Tuning a nanobody against a Eubacterium thioredoxin family protein

The target is a thioredoxin family protein from Eubacterium, and the binder is a nanobody.

Target sequence: MIKILDFYGSWCTPCKQLQPILAEVAREKSLEIVPVDVEKEPDTANQYGIRGIPALIFLQDGEMVSRLDGIHTKEEILDVLRDLGV

Starting nanobody: QVQLVESGGGLVQPGGSLRLSCVASGFTSGVLADNWFRQAPGKEREFVAGVTARSSRPYYADSVKGRFTVSRDDAKNTVYLQMNSLKPEDTGVYYCKRNYRKRGSDLWGQGTQVTVSS

In silico complex, binder last:
Amino acid sequence: MIKILDFYGSWCTPCKQLQPILAEVAREKSLEIVPVDVEKEPDTANQYGIRGIPALIFLQDGEMVSRLDGIHTKEEILDVLRDLGV
Amino acid sequence: QVQLVESGGGLVQPGGSLRLSCVASGFTSGVLADNWFRQAPGKEREFVAGVTARSSRPYYADSVKGRFTVSRDDAKNTVYLQMNSLKPEDTGVYYCKRNYRKRGSDLWGQGTQVTVSS
């Protein structure tokens, strides 16, 4: 089951713009989106090598199987999901 | 028997290069992605780079972008990690992991040591 970690920061405007797009994708594909605040969970961000936000980590059963760094369109996110068989 | 075997590690000077290989001896159907992780002594294992199986889309930890290149050769059932401009902080045991669509089927290699030291 694919899950998406959404790495964000409190005042990151691109991160806020991405969240409704992620909500649409999650509903359409029946996925869980897990927001991760990089200031509150720095160890989690370090584990995935996150140094810039927004960043999306695609997990299958807790393991990374893809990622997107920076600004993303809905189409780009859907392309990654199609690549993962979703 | 399905297994992953890493090779290509060694001792190099800062600025040097190494190419790691991860050879799989199992089936390729249902593979989602192959990932490289590393673990330095006294530290947690951390993600380095990965590549999706279907379209071979690479993805990287920020600390290695521009220096490392991950790729796959499906005919040889092999995943490569080309490591350039190596730094002492790249030192560690490098592991490959193969993630399958089927839950609980993921495989780990045994690791290969990379040491970057002057």

The site centers on the target's strand residues Glu63 to Asp69, with Gln60, a loop around Arg51 and a helix carrying Asp83 and Leu84 nearby. Numbering runs sequentially along each chain, without an antibody scheme. All structures and binding effects here come from computation, not experiment. Each step makes substitutions in the nanobody and is compared with the baseline, the best design so far.

Would you expect D106S to help the nanobody engage the target? Prediction: yes, greatly. Asp106, in CDR3, only grazes the target's Glu63, whereas serine hydrogen bonds to it, as the binder's Asn99 now does too. Replacing a negative charge with a hydrogen bond donor probably suits this acidic neighbor. D106S joins the baseline.

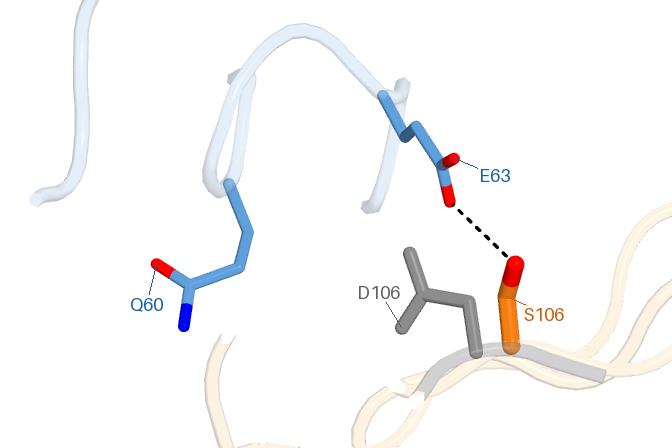
D106S beside target Gln60 and Glu63, with the old side chain gray, the new one orange and target residues blue. Throughout, dashed lines are the polar contacts of just the one model drawn; the text counts only contacts that most of the models share.

What consequence do S56G and K102E together have for binding? Prediction: essentially none. Neither position 56 in CDR2 nor position 102 in CDR3 holds a steady contact with the target, before or after, which may be why even a charge reversal passes unnoticed. The binder's Asn99 loses its hydrogen bond to target Glu63 at no apparent cost. The baseline stays.

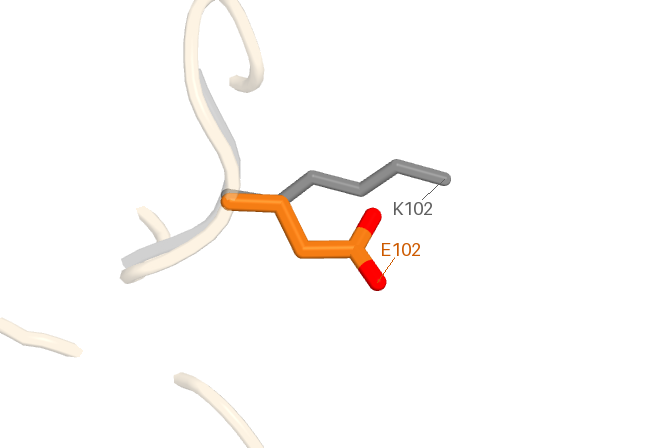
K102E, with no target residue close enough to draw.

Would L32Y leave the nanobody binding any differently from the baseline? Prediction: yes, far more weakly. Leu32, in CDR1, rests against the target's Gln60, Val65 and Leu84. With tyrosine, no reliable binding arrangement emerges, so there are no new contacts to inspect. The larger, rigid ring may fit this spot poorly. Leucine stays.

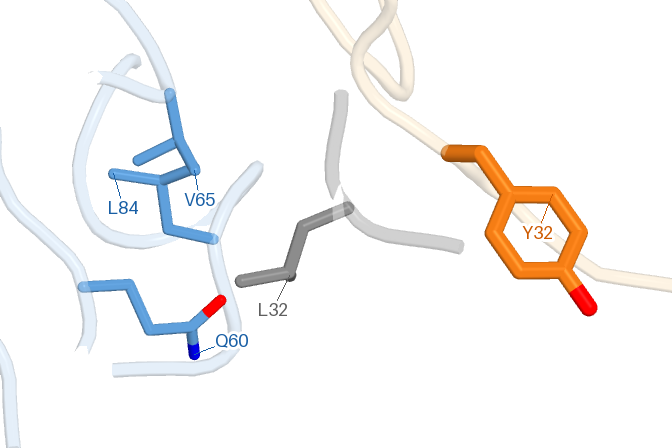
L32Y with target Gln60, Val65 and Leu84.

Would T52H be expected to raise or lower binding? Prediction: lower it, most likely. Thr52, in CDR2, lies against the target's Asp83 and hydrogen bonds to it. Histidine does the same and adds bonds to target Ser66 and the Val65 backbone. However, the binder's Leu32, Ala33 and Asn35 lose contacts with target Gln60, Val65 and Met64, respectively. The ring seems to gain its bonds by unseating CDR1, and threonine is retained.

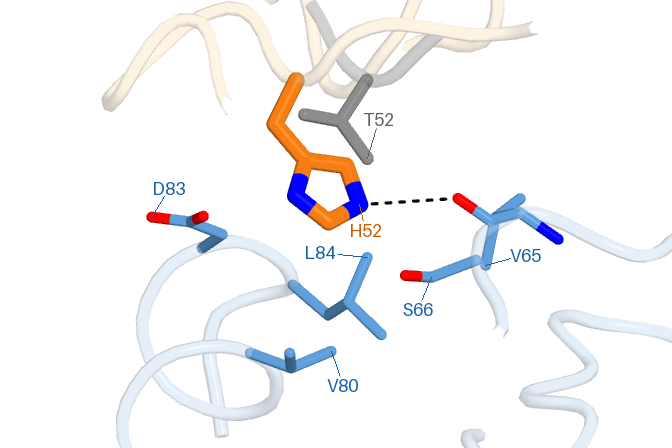
T52H with target Val65, Ser66, Val80, Asp83 and Leu84.

Should Y59F and R101V together help engagement? Prediction: no, it seems unaffected. In CDR2, phenylalanine covers the target's Met64 to Arg67 as tyrosine does, but lacks the hydrogen bond to the Val65 backbone. In CDR3, valine keeps the main-chain bond to target Gln60 but drops arginine's bond to the Leu84 backbone. Either these losses matter little or the substitutions offset each other. Neither is adopted here.

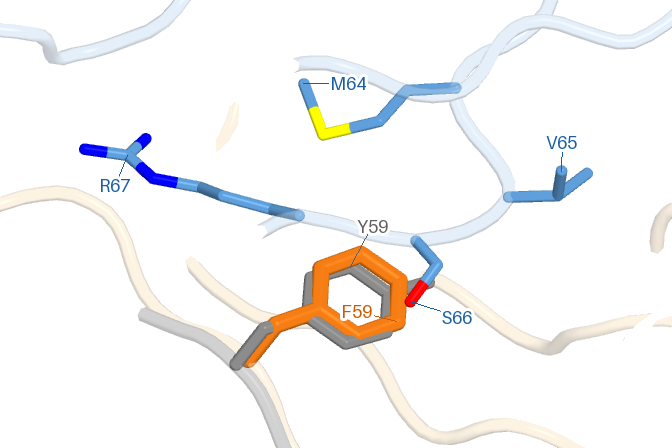
Y59F with target Met64, Val65, Ser66 and Arg67.

What does Y59G do to binding? Prediction: it is about unchanged. Without the ring, position 59 gives up its coverage of the target strand and merely brushes Arg67. Other contacts shift too: the binder's framework residues Phe37 and Phe47 pick up packing against target Met64 and Arg67, respectively, which may compensate. The baseline keeps tyrosine.

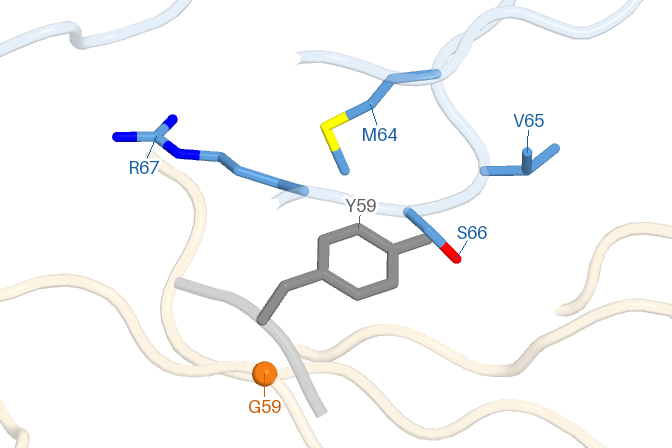
Y59G with target Met64, Val65, Ser66 and Arg67.

Would S106I make the nanobody bind any differently? Prediction: yes, more weakly. Isoleucine cannot reproduce serine's hydrogen bond to target Glu63 and hardly reaches that residue. The bond from the binder's Asn99 to Glu63 also disappears. Being uncharged is apparently not enough at position 106, where a small hydroxyl side chain seems the better match. Serine stays.

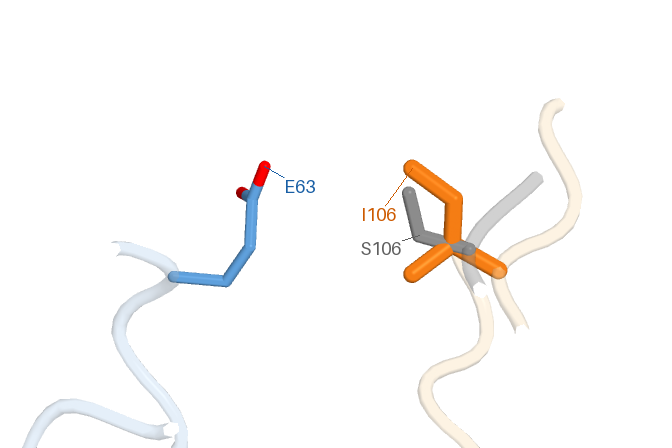
S106I with target Glu63.

Is L32F likely to raise or lower binding? Prediction: lower it, by a wide margin. In place of leucine's fit against target Gln60, Val65 and Leu84, the model offers no dependable placement of the nanobody. Phenylalanine lacks tyrosine's hydroxyl yet also fares badly, suggesting that the ring itself is the trouble. The baseline is unchanged.

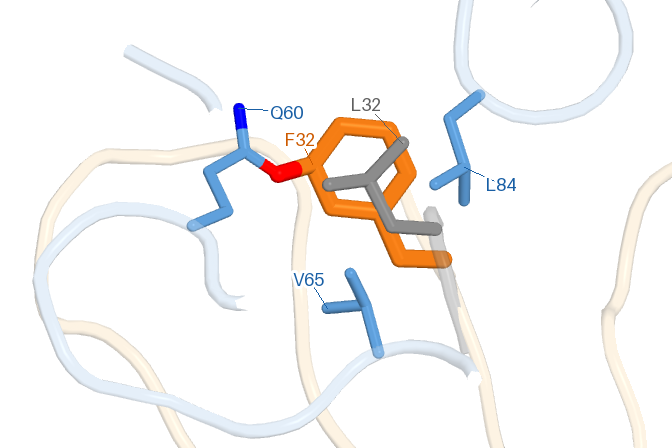
L32F with target Gln60, Val65 and Leu84.

Would you expect S56G and G104P together to help? Prediction: yes, they should. Position 56 still has no steady contact, and in CDR3, proline gives up glycine's faint touch on target Asp61. The binder's Ser105 gains a hydrogen bond to target Glu63, while its Lys97 loses a salt bridge there. Proline may stiffen the loop usefully, but neither substitution is tested alone, so the credit belongs to the pair. Both join the baseline.

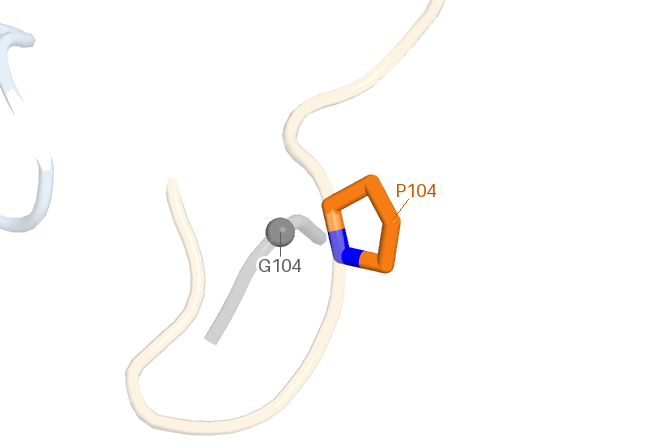
G104P, with no target residue near enough to show.

How do V31I and A33E, both in CDR1, affect binding? Prediction: it becomes much weaker. Position 31 makes no lasting contact either way. Ala33 sits against target Val65, but the nanobody shifts, and glutamate instead meets target Leu68, bonding to His72 and the Asp69 backbone. That puts it near Asp69's own negative charge, and the binder's Thr52 loses its bond to target Asp83. Glutamate is a plausible culprit, though the pair cannot be separated. Both are dropped.

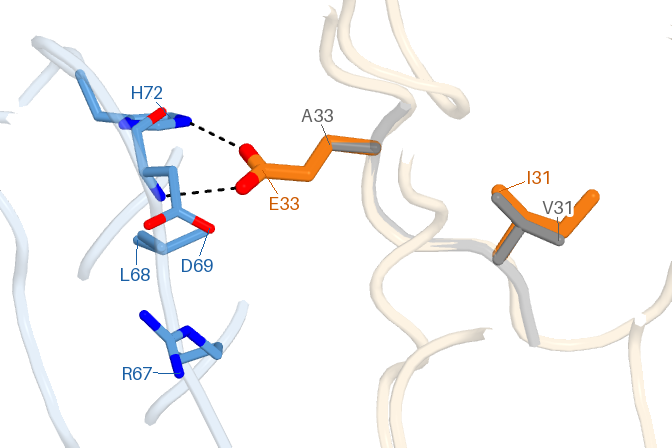
A33E and V31I, with the old binder laid onto the new pose, beside target Arg67, Leu68, Asp69 and His72.

Would A33L leave binding any different? Prediction: yes, far weaker. Leucine might seem a natural hydrophobic partner for target Val65, yet the variant has no convincing docked position. Alanine's methyl group may already fill the available space, and it stays.

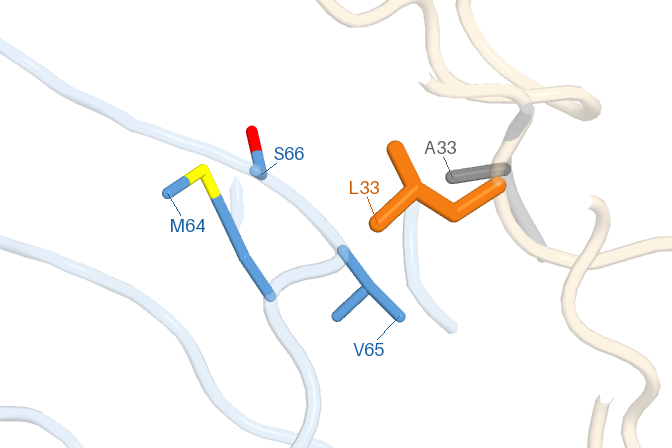
A33L, laid onto the earlier design's pose, with target Met64, Val65 and Ser66.

Should A33Q raise or lower binding? Prediction: lower it sharply. Glutamine is polar but uncharged, and with it replacing alanine against target Val65, the complex again cannot be modelled with confidence. Size looks a likelier problem than polarity. Alanine remains.

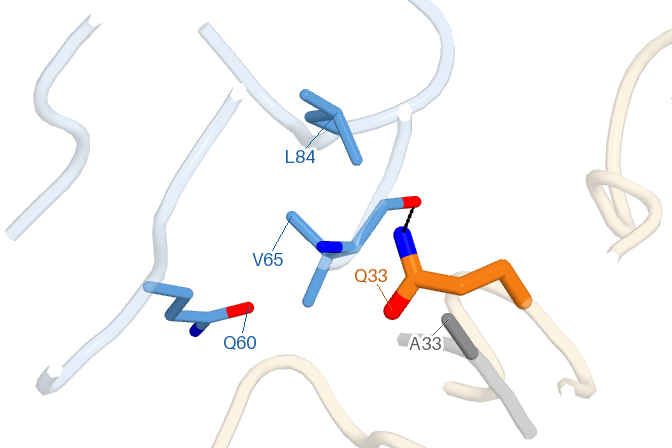
A33Q with target Gln60, Val65 and Leu84.

Would Y100L help the nanobody engage the target? Prediction: no, it should hinder engagement. Tyrosine and leucine at this CDR3 position both only skim target Gln60, so direct contacts do not explain the decline. The binder's Ser105 loses its bond to target Glu63 while its Lys97 regains the salt bridge, hinting that tyrosine helps shape the loop. Tyr100 is kept.

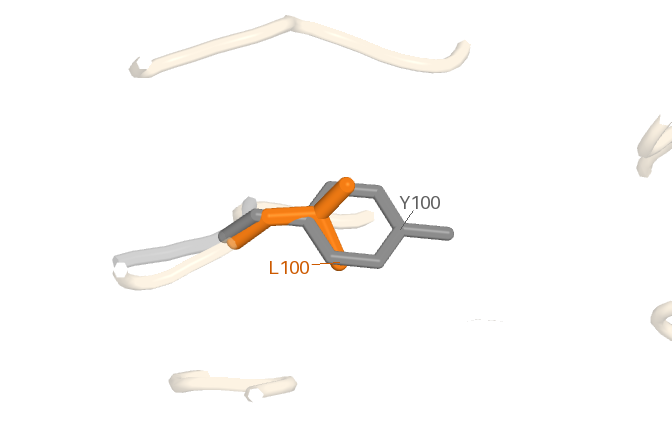
Y100L, with no target residue close enough to draw.

What consequence does L32F have on the baseline that now carries Gly56 and Pro104? Prediction: binding becomes much weaker. This time there is a pose to inspect, and phenylalanine touches the same target residues as leucine: Gln60, Val65 and Leu84. The contacts do not account for the drop, though an awkward fit of the ring would agree with the earlier results. Leucine stays.

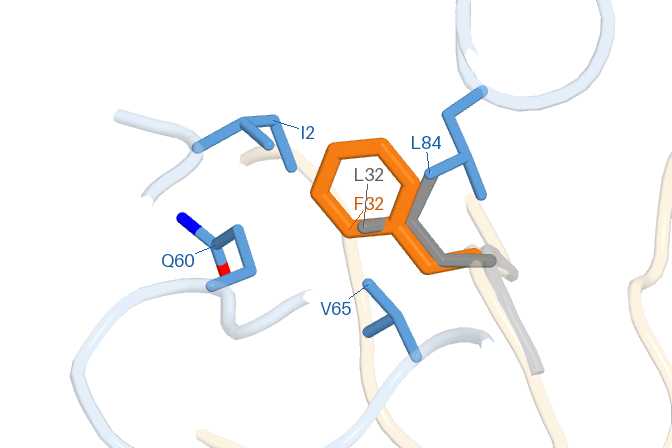
L32F with target Ile2, Gln60, Val65 and Leu84.

Would Y59F on its own make the nanobody bind differently? Prediction: yes, more strongly. The ring still lies across target Met64 to Arg67, without tyrosine's bond to the Val65 backbone, and the binder's Asn99 moves its packing from target Val65 to Glu63. The hydroxyl appears dispensable, but the contacts leave the gain unexplained. The earlier neutral result included R101V and a different baseline, either of which could matter. Y59F is carried forward.

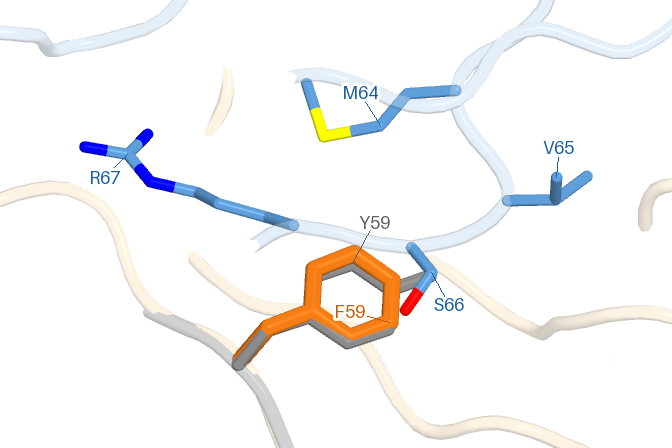
Y59F with target Met64, Val65, Ser66 and Arg67.

Would R57W and Y100T together raise or lower binding? Prediction: lower it greatly. In the baseline, CDR2's Arg57 hydrogen bonds to target Ser66 and the Arg67 backbone, while Tyr100 only skims target Gln60. The variant yields no trustworthy pose. Tryptophan may be unable to replace arginine's bonds, but leucine at position 100 already carries a predicted cost, so either substitution could be responsible. Neither is kept.

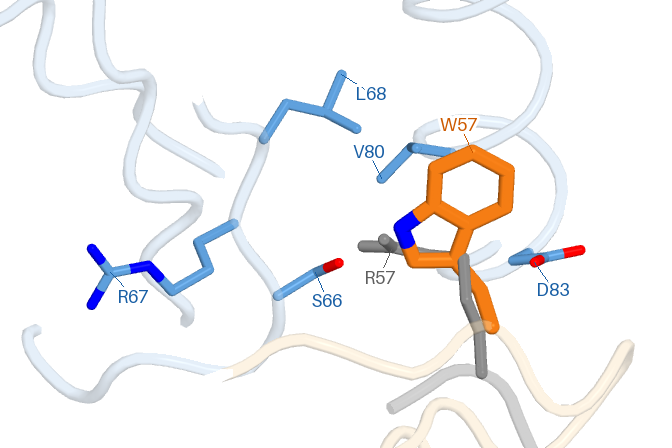
R57W with target Ser66, Arg67, Leu68, Val80 and Asp83.

Would you expect A33M to help engagement? Prediction: no, it should hinder it severely. Methionine is flexible and unbranched, but with it in alanine's place against target Val65, the nanobody finds no credible seat. This again suggests too little room, and alanine stays.

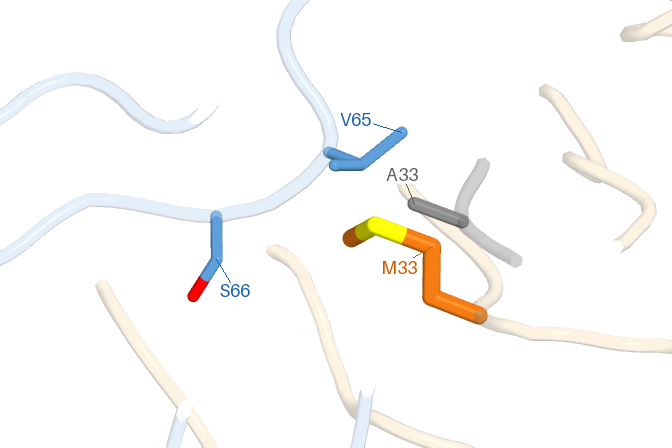
A33M with target Val65 and Ser66.

The best design overall carries S56G, Y59F, G104P and D106S. It is predicted to bind far better than the starting nanobody, with a confidently modelled interface.

Final nanobody: QVQLVESGGGLVQPGGSLRLSCVASGFTSGVLADNWFRQAPGKEREFVAGVTARSGRPFYADSVKGRFTVSRDDAKNTVYLQMNSLKPEDTGVYYCKRNYRKRPSSLWGQGTQVTVSS

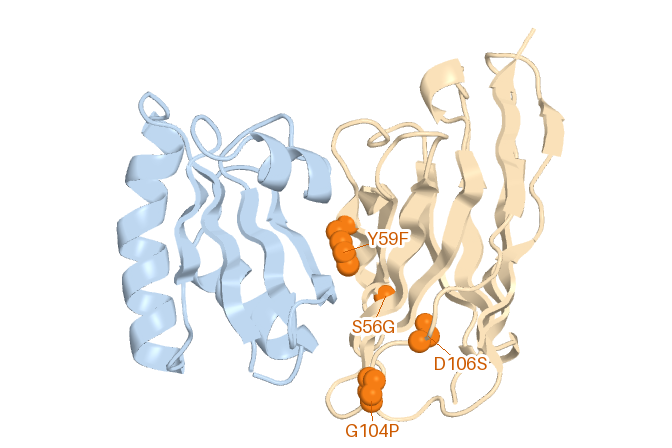
The whole final complex, with the target pale blue, the binder pale orange and side chains that differ from the start as orange spheres.

What does this target want? The predictions favor a close fit around its Val65, with leucine at binder position 32 and alanine at 33. Aromatic rings at 32 and larger side chains at 33 are the clearest things to avoid. In CDR2, they favor threonine over histidine at 52, beside target Asp83, and phenylalanine at 59, along the target strand, although glycine there is tolerated on an earlier baseline. In CDR3, they favor serine over aspartate or isoleucine at 106, near target Glu63, along with Tyr100 and, in combination with CDR2's Gly56, Pro104.

The rest of the modelled interface is largely polar, and its positions are not tested individually. The binder's Asn35 and Asn99 bond to the target's Met64 backbone, its Arg54 and Ser55 engage the helix at Arg82 and Asp83, and its Arg57 bonds to target Ser66 and Arg67. Framework residues Asp62 and Lys65 form salt bridges with target Arg67 and Asp69, respectively. Overall, the predictions favor preserving this network and adding no bulk near the target's Val65.